Researcher: The target is the large ribosomal subunit protein uL22: MIKKSEMTKKAIAHGKYIRGSASKVRRVLDQIRGKSYRDALIMLEFMPYRSTDPITKVLRSAVANAEHNLGMEPSSLVISSASADNGPVMKRFRPRAQGRAFSIKKQTCHISISVESAPNQTNTEAQN

The starting binder is a nanobody, numbered sequentially along its chain: QVQLQESGGGLVQPGGSLRLSCAASGSVDIIDIMGWYRQAPGKQREQVATILRDGIINYADSVKGRFTISRDNAKNTVYLQMNSLKPEDTAVYYCNALYFDSRFRLVRSWGQGTQVTVSS

Co-folded model of the target and the binder:
């Protein structure tokens, strides 16, 4: 019995309470959205920004979910969605040079990444 | 797994030049990123230059205009031409390769390192 491998199924992963601003994270997510898993990972590793580490972790989780739960091959996956939402602002206390503590507000964000199998050659014709 | 062999390090006077080479061997159909990192005593390892298989390059600001990275995809070899060397370039230089293994997992391999010393 042949299964239809081109059915659109998605796997998703979330990263919650990640340090950093959603707007900075969105700039990176914009660059990887729509890319293959391979190209996205390579781009994230090539970028010189520290903020790519949590994005890479969420992406790897989405791919692991696709592989383990849906039986998809990682080599066939593309990033179908990637988004970030504002999370709570967290307070931190930092000593000053004058010995007084003050609070610093640290932004957090939530990252969501979905992956799906790339369409086969037949779907390319349908997209024309 | 990919093995990396560096060569070309040594002692050089300020203003001099060295050319580092790194040959990759093993199961190496495609290496997506090759590059050079360095670590001076008491400092963290830092990126010097990286090059994608399609030729896109990053340089650290401290070496722009003085260092040139290149790769030969047929030989899986990356080169670093270092000109106008300064004492602050003194470090162990490590070759790095980033590639996907047979299980399609992203893997990073490091060379053993080669010493570059710039002193008068």
């Amino acid at each position: 019995m042949i299964k239809k491998s081109e059915m659109t199924k998605k796997a998703i992963a979330h990263g919650k309470y990640i340090r950093g601003s959603a707007s900075k994270v969105r700039r990176v997510l914009d660059q990887i959205r729509g890319k293959s898993y391979r190209d996205a990972l390579i781009m994230l590793e090539f970028m010189p920004y520290r903020s790519t580490d949590p994005i890479t972790k969420v992406l790897r989780s989405a791919v692991a979910n696709a592989e383990h739960n849906l039986g998809m091959e990682p080599s066939s996956l593309v990033i179908s969605s990637a988004s970030a939402d504002n999370g709570p602002v967290m307070k931190r206390f930092r000593p000053r040079a004058q010995g007084r503590a003050f609070s610093i507000k640290k932004q957090t964000c939530h990252i969501s990444i979905s992956v799906e199998s790339a369409p086969n050659q037949t779907n390319t014709e349908a997209q024309n | 797994q990919v093995q990396l062999q560096e060569s070309g390090g040594g002692l050089v006077q300020p203003g001099g030049s060295l050319r580092l080479s790194c040959a990759a061997s093993g199961s190496v159909d495609i290496i997506d990123i090759m590059g050079w990192y360095r670590q001076a005593p008491g400092k963290q390892r830092e990126q010097v230059a990286t090059i994608l298989r399609d030729g896109i390059i990053n340089y650290a600001d401290s070496v722009k205009g003085r260092f040139t990275i290149s790769r030969d995809n047929a030989k899986n070899t990356v080169y670093l031409q270092m000109n106008s060397l300064k004492p602050e370039d003194t470090a162990v230089y490590y070759c790095n390769a980033l590639y996907f293994d047979s299980r399609f997992r992203l893997v990073r391999s490091w060379g053993q390192g080669t010493q570059v010393t710039v002193s008068s």

Where does it sit?

Modeller: On a mostly helical patch, where the target's hydrophobic Leu41, Ile42 and Phe46 lie alongside its charged Arg38 and Glu45. All structures and binding changes here are predictions, not measurements.

Researcher: What do the binder swaps Asp32Val and Ile51Leu do?

Modeller: They are predicted to weaken binding greatly. Binder Asp32 in CDR1 forms a salt bridge with target Arg38, which valine cannot, while binder Ile51 only grazes the target. The mutant has no reliable placement, so blaming the lost charge is an inference.

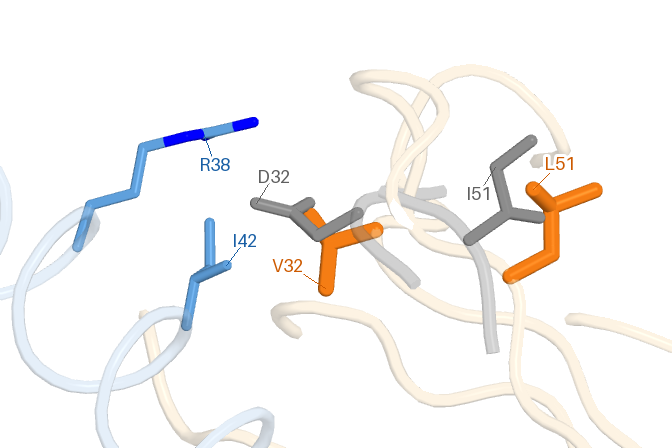
Asp32Val and Ile51Leu, with old side chains gray, new ones orange, and target Arg38 and Ile42 blue. Here and below, any dashes link polar atoms that lie close in one sampled model; only those that persist from model to model count as bonds in the text.

Researcher: And Asn58Met with Leu106Trp?

Modeller: That mutant ranks lower. Methionine loses asparagine's hydrogen bond to the backbone of target Phe46. Tryptophan keeps leucine's contact with target Leu41 but not Glu45, and neighbouring CDR3 contacts drop away, perhaps because of its bulk.

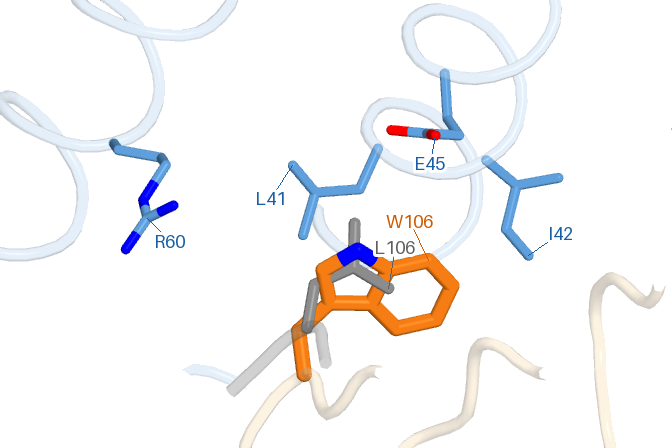
Leu106Trp beside target Leu41, Ile42, Glu45 and Arg60.

Researcher: What about Asp32Glu with Leu106Glu?

Modeller: The pair is predicted to diminish binding. Binder Glu32 preserves the bridge to target Arg38. Binder Glu106 gains one to target Arg60 but lies near target Glu45, where repulsion may outweigh the gain.

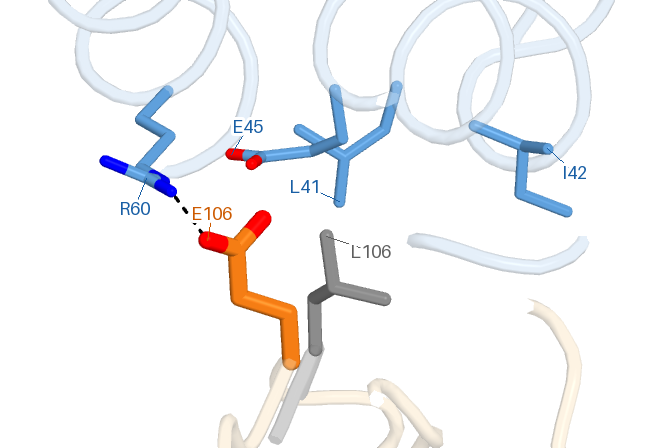
Leu106Glu with target Leu41, Glu45 and Arg60.

Researcher: Asn58Arg and Leu98Tyr?

Modeller: This mutant is predicted to bind more tightly and becomes the best design so far. Arginine keeps the hydrogen bond to target Phe46's backbone and also reaches target Pro48. Tyrosine rests against target Glu45, as leucine does, and adds a hydrogen bond to it. Either could help, although binder Arg108 loses its salt bridge to that glutamate and binder Ile33 leaves target Phe46.

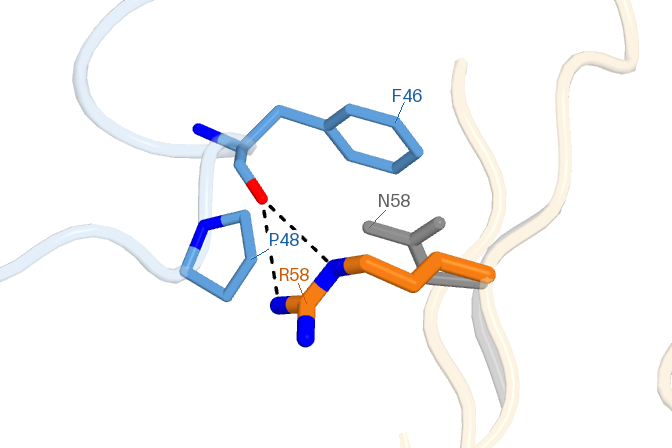
Asn58Arg beside target Phe46 and Pro48.

Researcher: On that design, how do Asp32Ser, Ile33Leu and Phe100Asp fare?

Modeller: They are predicted to be strongly deleterious, and no dependable complex emerges. Binder Phe100 normally covers target Arg38, Leu41 and Ile42, with binder Ile33 against target Ile42 and Glu45. Putting a charge on that largely greasy surface while removing the CDR1 salt bridge is probably costly.

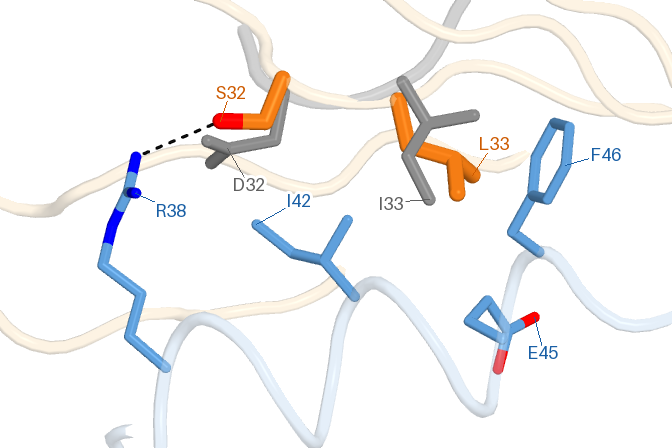
Ile33Leu and Asp32Ser with target Arg38, Ile42, Glu45 and Phe46.

Researcher: Tyr98Trp, Phe100Trp and Phe104Leu?

Modeller: The mutant ranks far lower. Binder Phe104 ordinarily nestles among target Tyr37, Arg38, Pro74 and Ser75. Shrinking it while enlarging the other two rings may spoil CDR3's fit, but the new arrangement is too uncertain to tell.

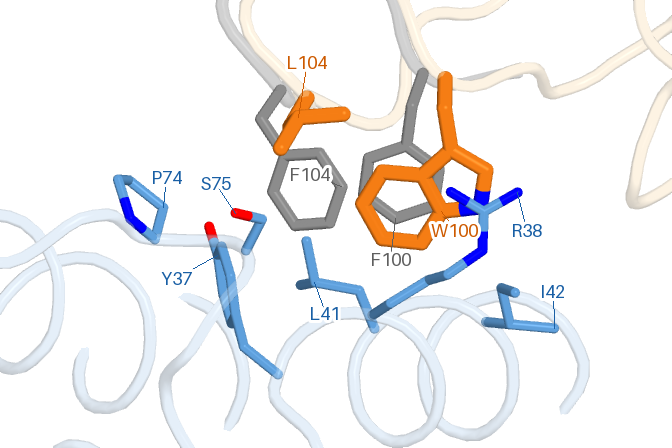
Phe104Leu and Phe100Trp, overlaid on the earlier design's pose, with target Tyr37, Arg38, Leu41 and Pro74.

Researcher: What happens with Asp32Trp and Phe100Gly?

Modeller: They are predicted to diminish binding sharply, leaving no trustworthy pose. Tryptophan cannot pair with target Arg38's charge, and glycine has no side chain to cover target Leu41 and Ile42, so both losses plausibly matter.

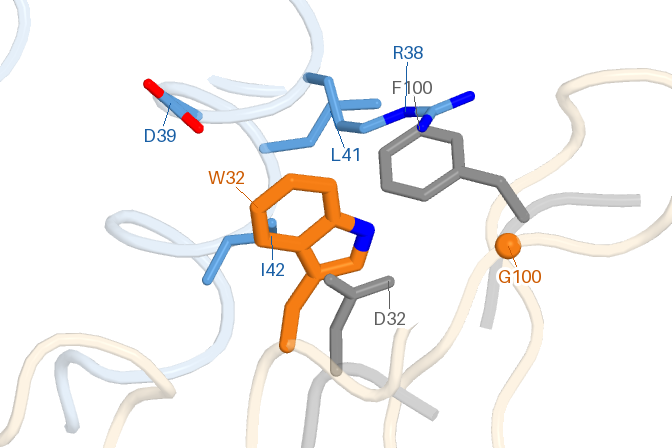
Asp32Trp and Phe100Gly near target Arg38, Asp39, Leu41 and Ile42.

Researcher: And Asp54Ser with Ile56Leu, in CDR2?

Modeller: These are predicted to boost binding, and both carry forward. Neither residue at binder position 54 touches the target steadily, and leucine lies against target Phe46 as isoleucine does. Binder Arg53 moves away from the like-charged target Arg38, while binder Leu106 loses touch with target Glu45. The contacts do not clearly explain the gain.

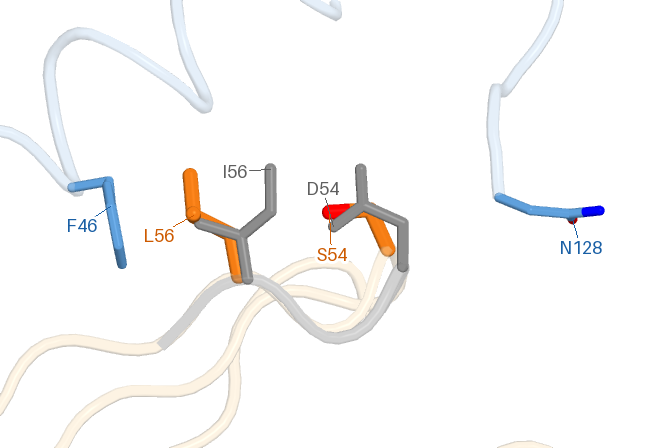
Ile56Leu and Asp54Ser with target Phe46 and Asn128.

Researcher: How about Tyr98Ala, Phe100Ile and Ser102Glu?

Modeller: Together they are predicted to strengthen binding, making this the best design so far. Isoleucine retains phenylalanine's packing partners, and its backbone now hydrogen-bonds to target Arg38. Binder Phe104 gains contact with target Leu41 and a hydrogen bond from its own backbone to target Arg60, while binder Leu106 shifts from target Leu41 to Glu45. Alanine gives up tyrosine's hydrogen bond, and binder position 102 still makes no lasting contact. Smaller side chains may let CDR3 settle better, though no single swap can take the credit.

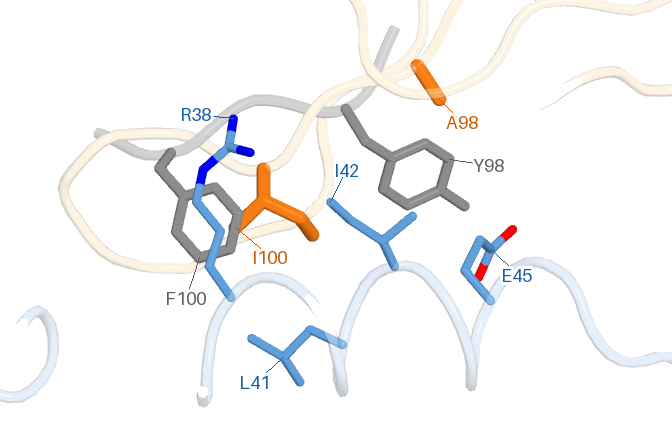
Phe100Ile and Tyr98Ala with target Arg38, Leu41, Ile42 and Glu45.

Researcher: From there, Phe104Tyr and Leu106Arg?

Modeller: The pair is predicted to be about neutral and is not kept. Tyrosine adds a hydrogen bond to the backbone of target Ser75. Arginine forms a salt bridge with target Glu45 but approaches target Arg60, so attraction and repulsion may cancel.

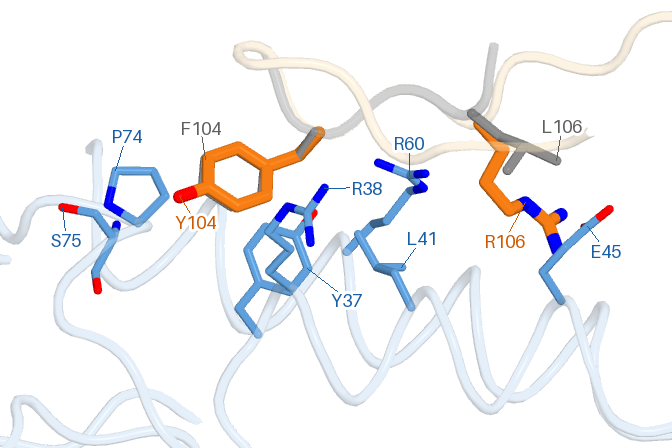
Phe104Tyr and Leu106Arg with target Tyr37, Glu45, Arg60 and Ser75.

Researcher: Leu52Phe with Leu56Phe?

Modeller: That mutant is predicted to bind much more weakly. Both leucines lean on target Phe46. Binder Phe52 keeps that contact and adds target Ile42, but binder Phe56 no longer holds on to the target, suggesting that two rings fit poorly here.

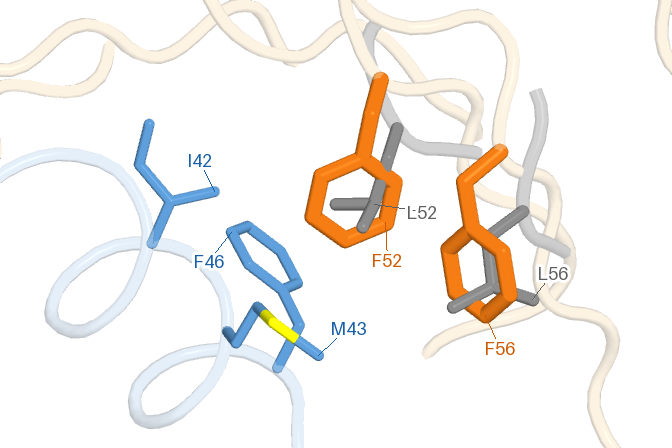
Leu52Phe and Leu56Phe near target Ile42, Met43 and Phe46.

Researcher: What of Leu52Ile, Phe104Leu and Arg105Asn?

Modeller: They are predicted to be deleterious. Isoleucine still meets target Phe46, and asparagine, like arginine, only brushes target Arg60. The likeliest cause is binder Leu104, which lacks phenylalanine's contact with target Leu41 and its backbone hydrogen bond to target Arg60.

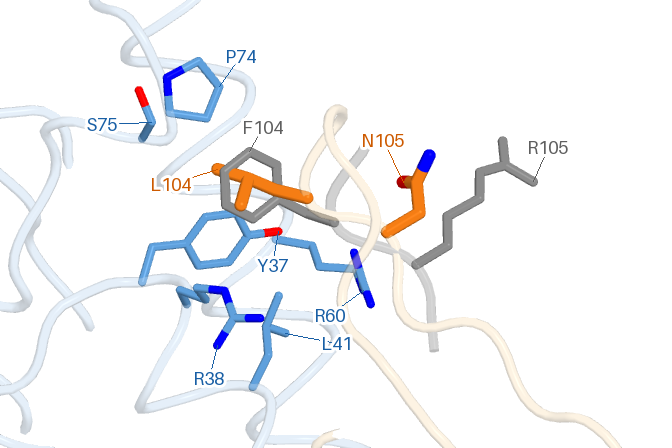
Phe104Leu and Arg105Asn with target Tyr37, Leu41, Arg60 and Pro74.

Researcher: And Leu56Ile with Ile100Phe, restoring two starting residues?

Modeller: The mutant ranks lower. Binder position 56 still touches target Phe46, but the CDR3 backbone's hydrogen bonds to target Arg38 and Arg60 vanish, and binder Phe104 leaves target Leu41. That fits binder Ile100 seating the loop better, without isolating its effect.

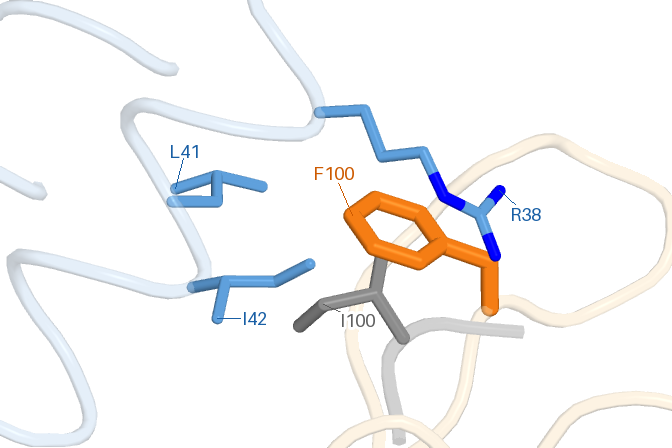
Ile100Phe against target Arg38, Leu41 and Ile42.

Researcher: Leu56Ile with Phe104Leu?

Modeller: This pair is predicted to weaken binding greatly. Contact with target Phe46 persists, while binder position 104 again loses its hold on target Leu41 and Arg60. The recurring loss suggests the ring matters, though Leu56Ile may contribute.

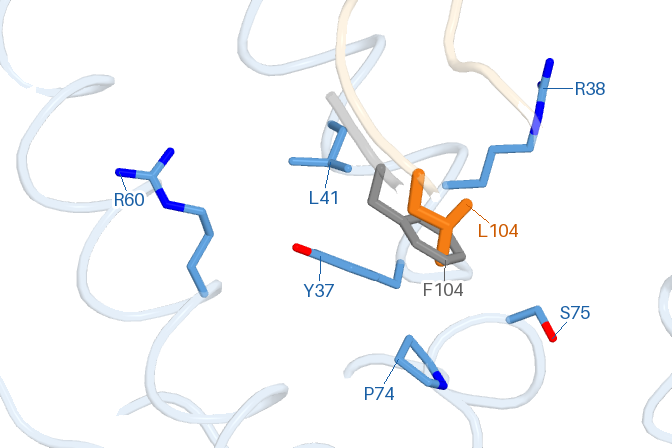
Phe104Leu among target Tyr37, Leu41, Arg60, Pro74 and Ser75.

Researcher: What about Asp32Glu and Ile100Asp?

Modeller: The mutant ranks far lower and cannot be placed with confidence. Glutamate retains the charge that pairs with target Arg38, so suspicion falls mainly on aspartate, which replaces a hydrophobic side chain against target Leu41 and Ile42.

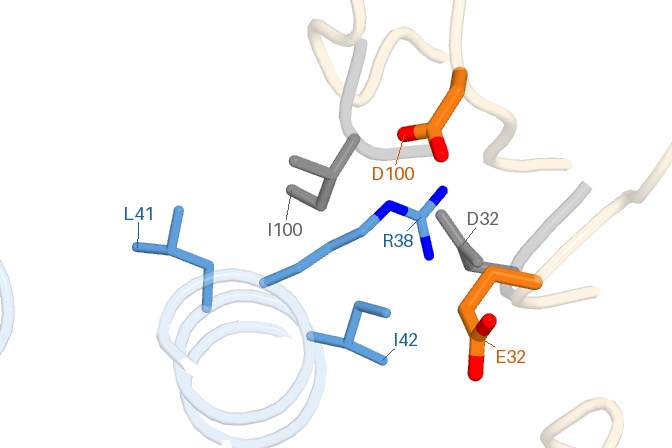
Ile100Asp and Asp32Glu, overlaid on the earlier design's pose, with target Arg38, Leu41 and Ile42.

Researcher: Which design is best overall?

Modeller: The one carrying Asp54Ser, Ile56Leu, Asn58Arg, Leu98Ala, Phe100Ile and Ser102Glu. It ranks far higher than the start, with a confidently predicted interface: QVQLQESGGGLVQPGGSLRLSCAASGSVDIIDIMGWYRQAPGKQREQVATILRSGLIRYADSVKGRFTISRDNAKNTVYLQMNSLKPEDTAVYYCNAAYIDERFRLVRSWGQGTQVTVSS

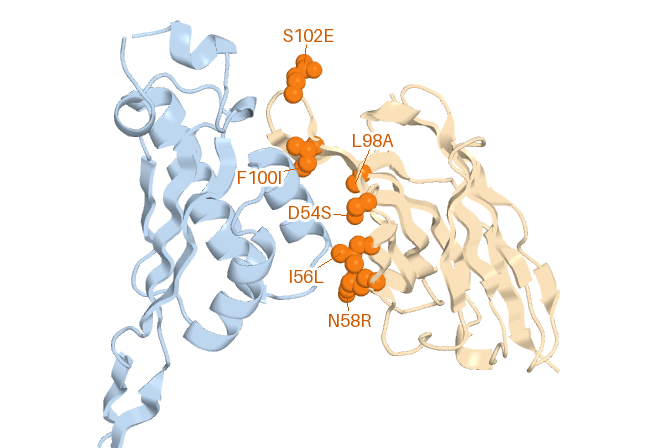
The final complex, with the target pale blue, the binder pale orange and side chains that differ from the start as orange spheres.

Researcher: So what does this target want from a binder?

Modeller: The predictions favor hydrophobic packing flanked by matched charges. In CDR3, that means aliphatic Ile100 over target Leu41 and Ile42, and an aromatic ring at 104 beside target Tyr37 and Pro74, with the loop's backbone bonding to target Arg38 and Arg60. In CDR2, they favor Leu52, Leu56 and the long Arg58 around target Phe46. Binder Asp32 pairs with target Arg38, and in the final design binder Arg108 again pairs with target Glu45.

They disfavor aspartate or glycine at binder position 100, leucine at 104, paired phenylalanines at 52 and 56, and losing the acid at 32. Neither charge at 106 shows a benefit, perhaps because target Glu45 and Arg60 are both close. Since every mutant combines swaps, these preferences for individual positions remain inferences.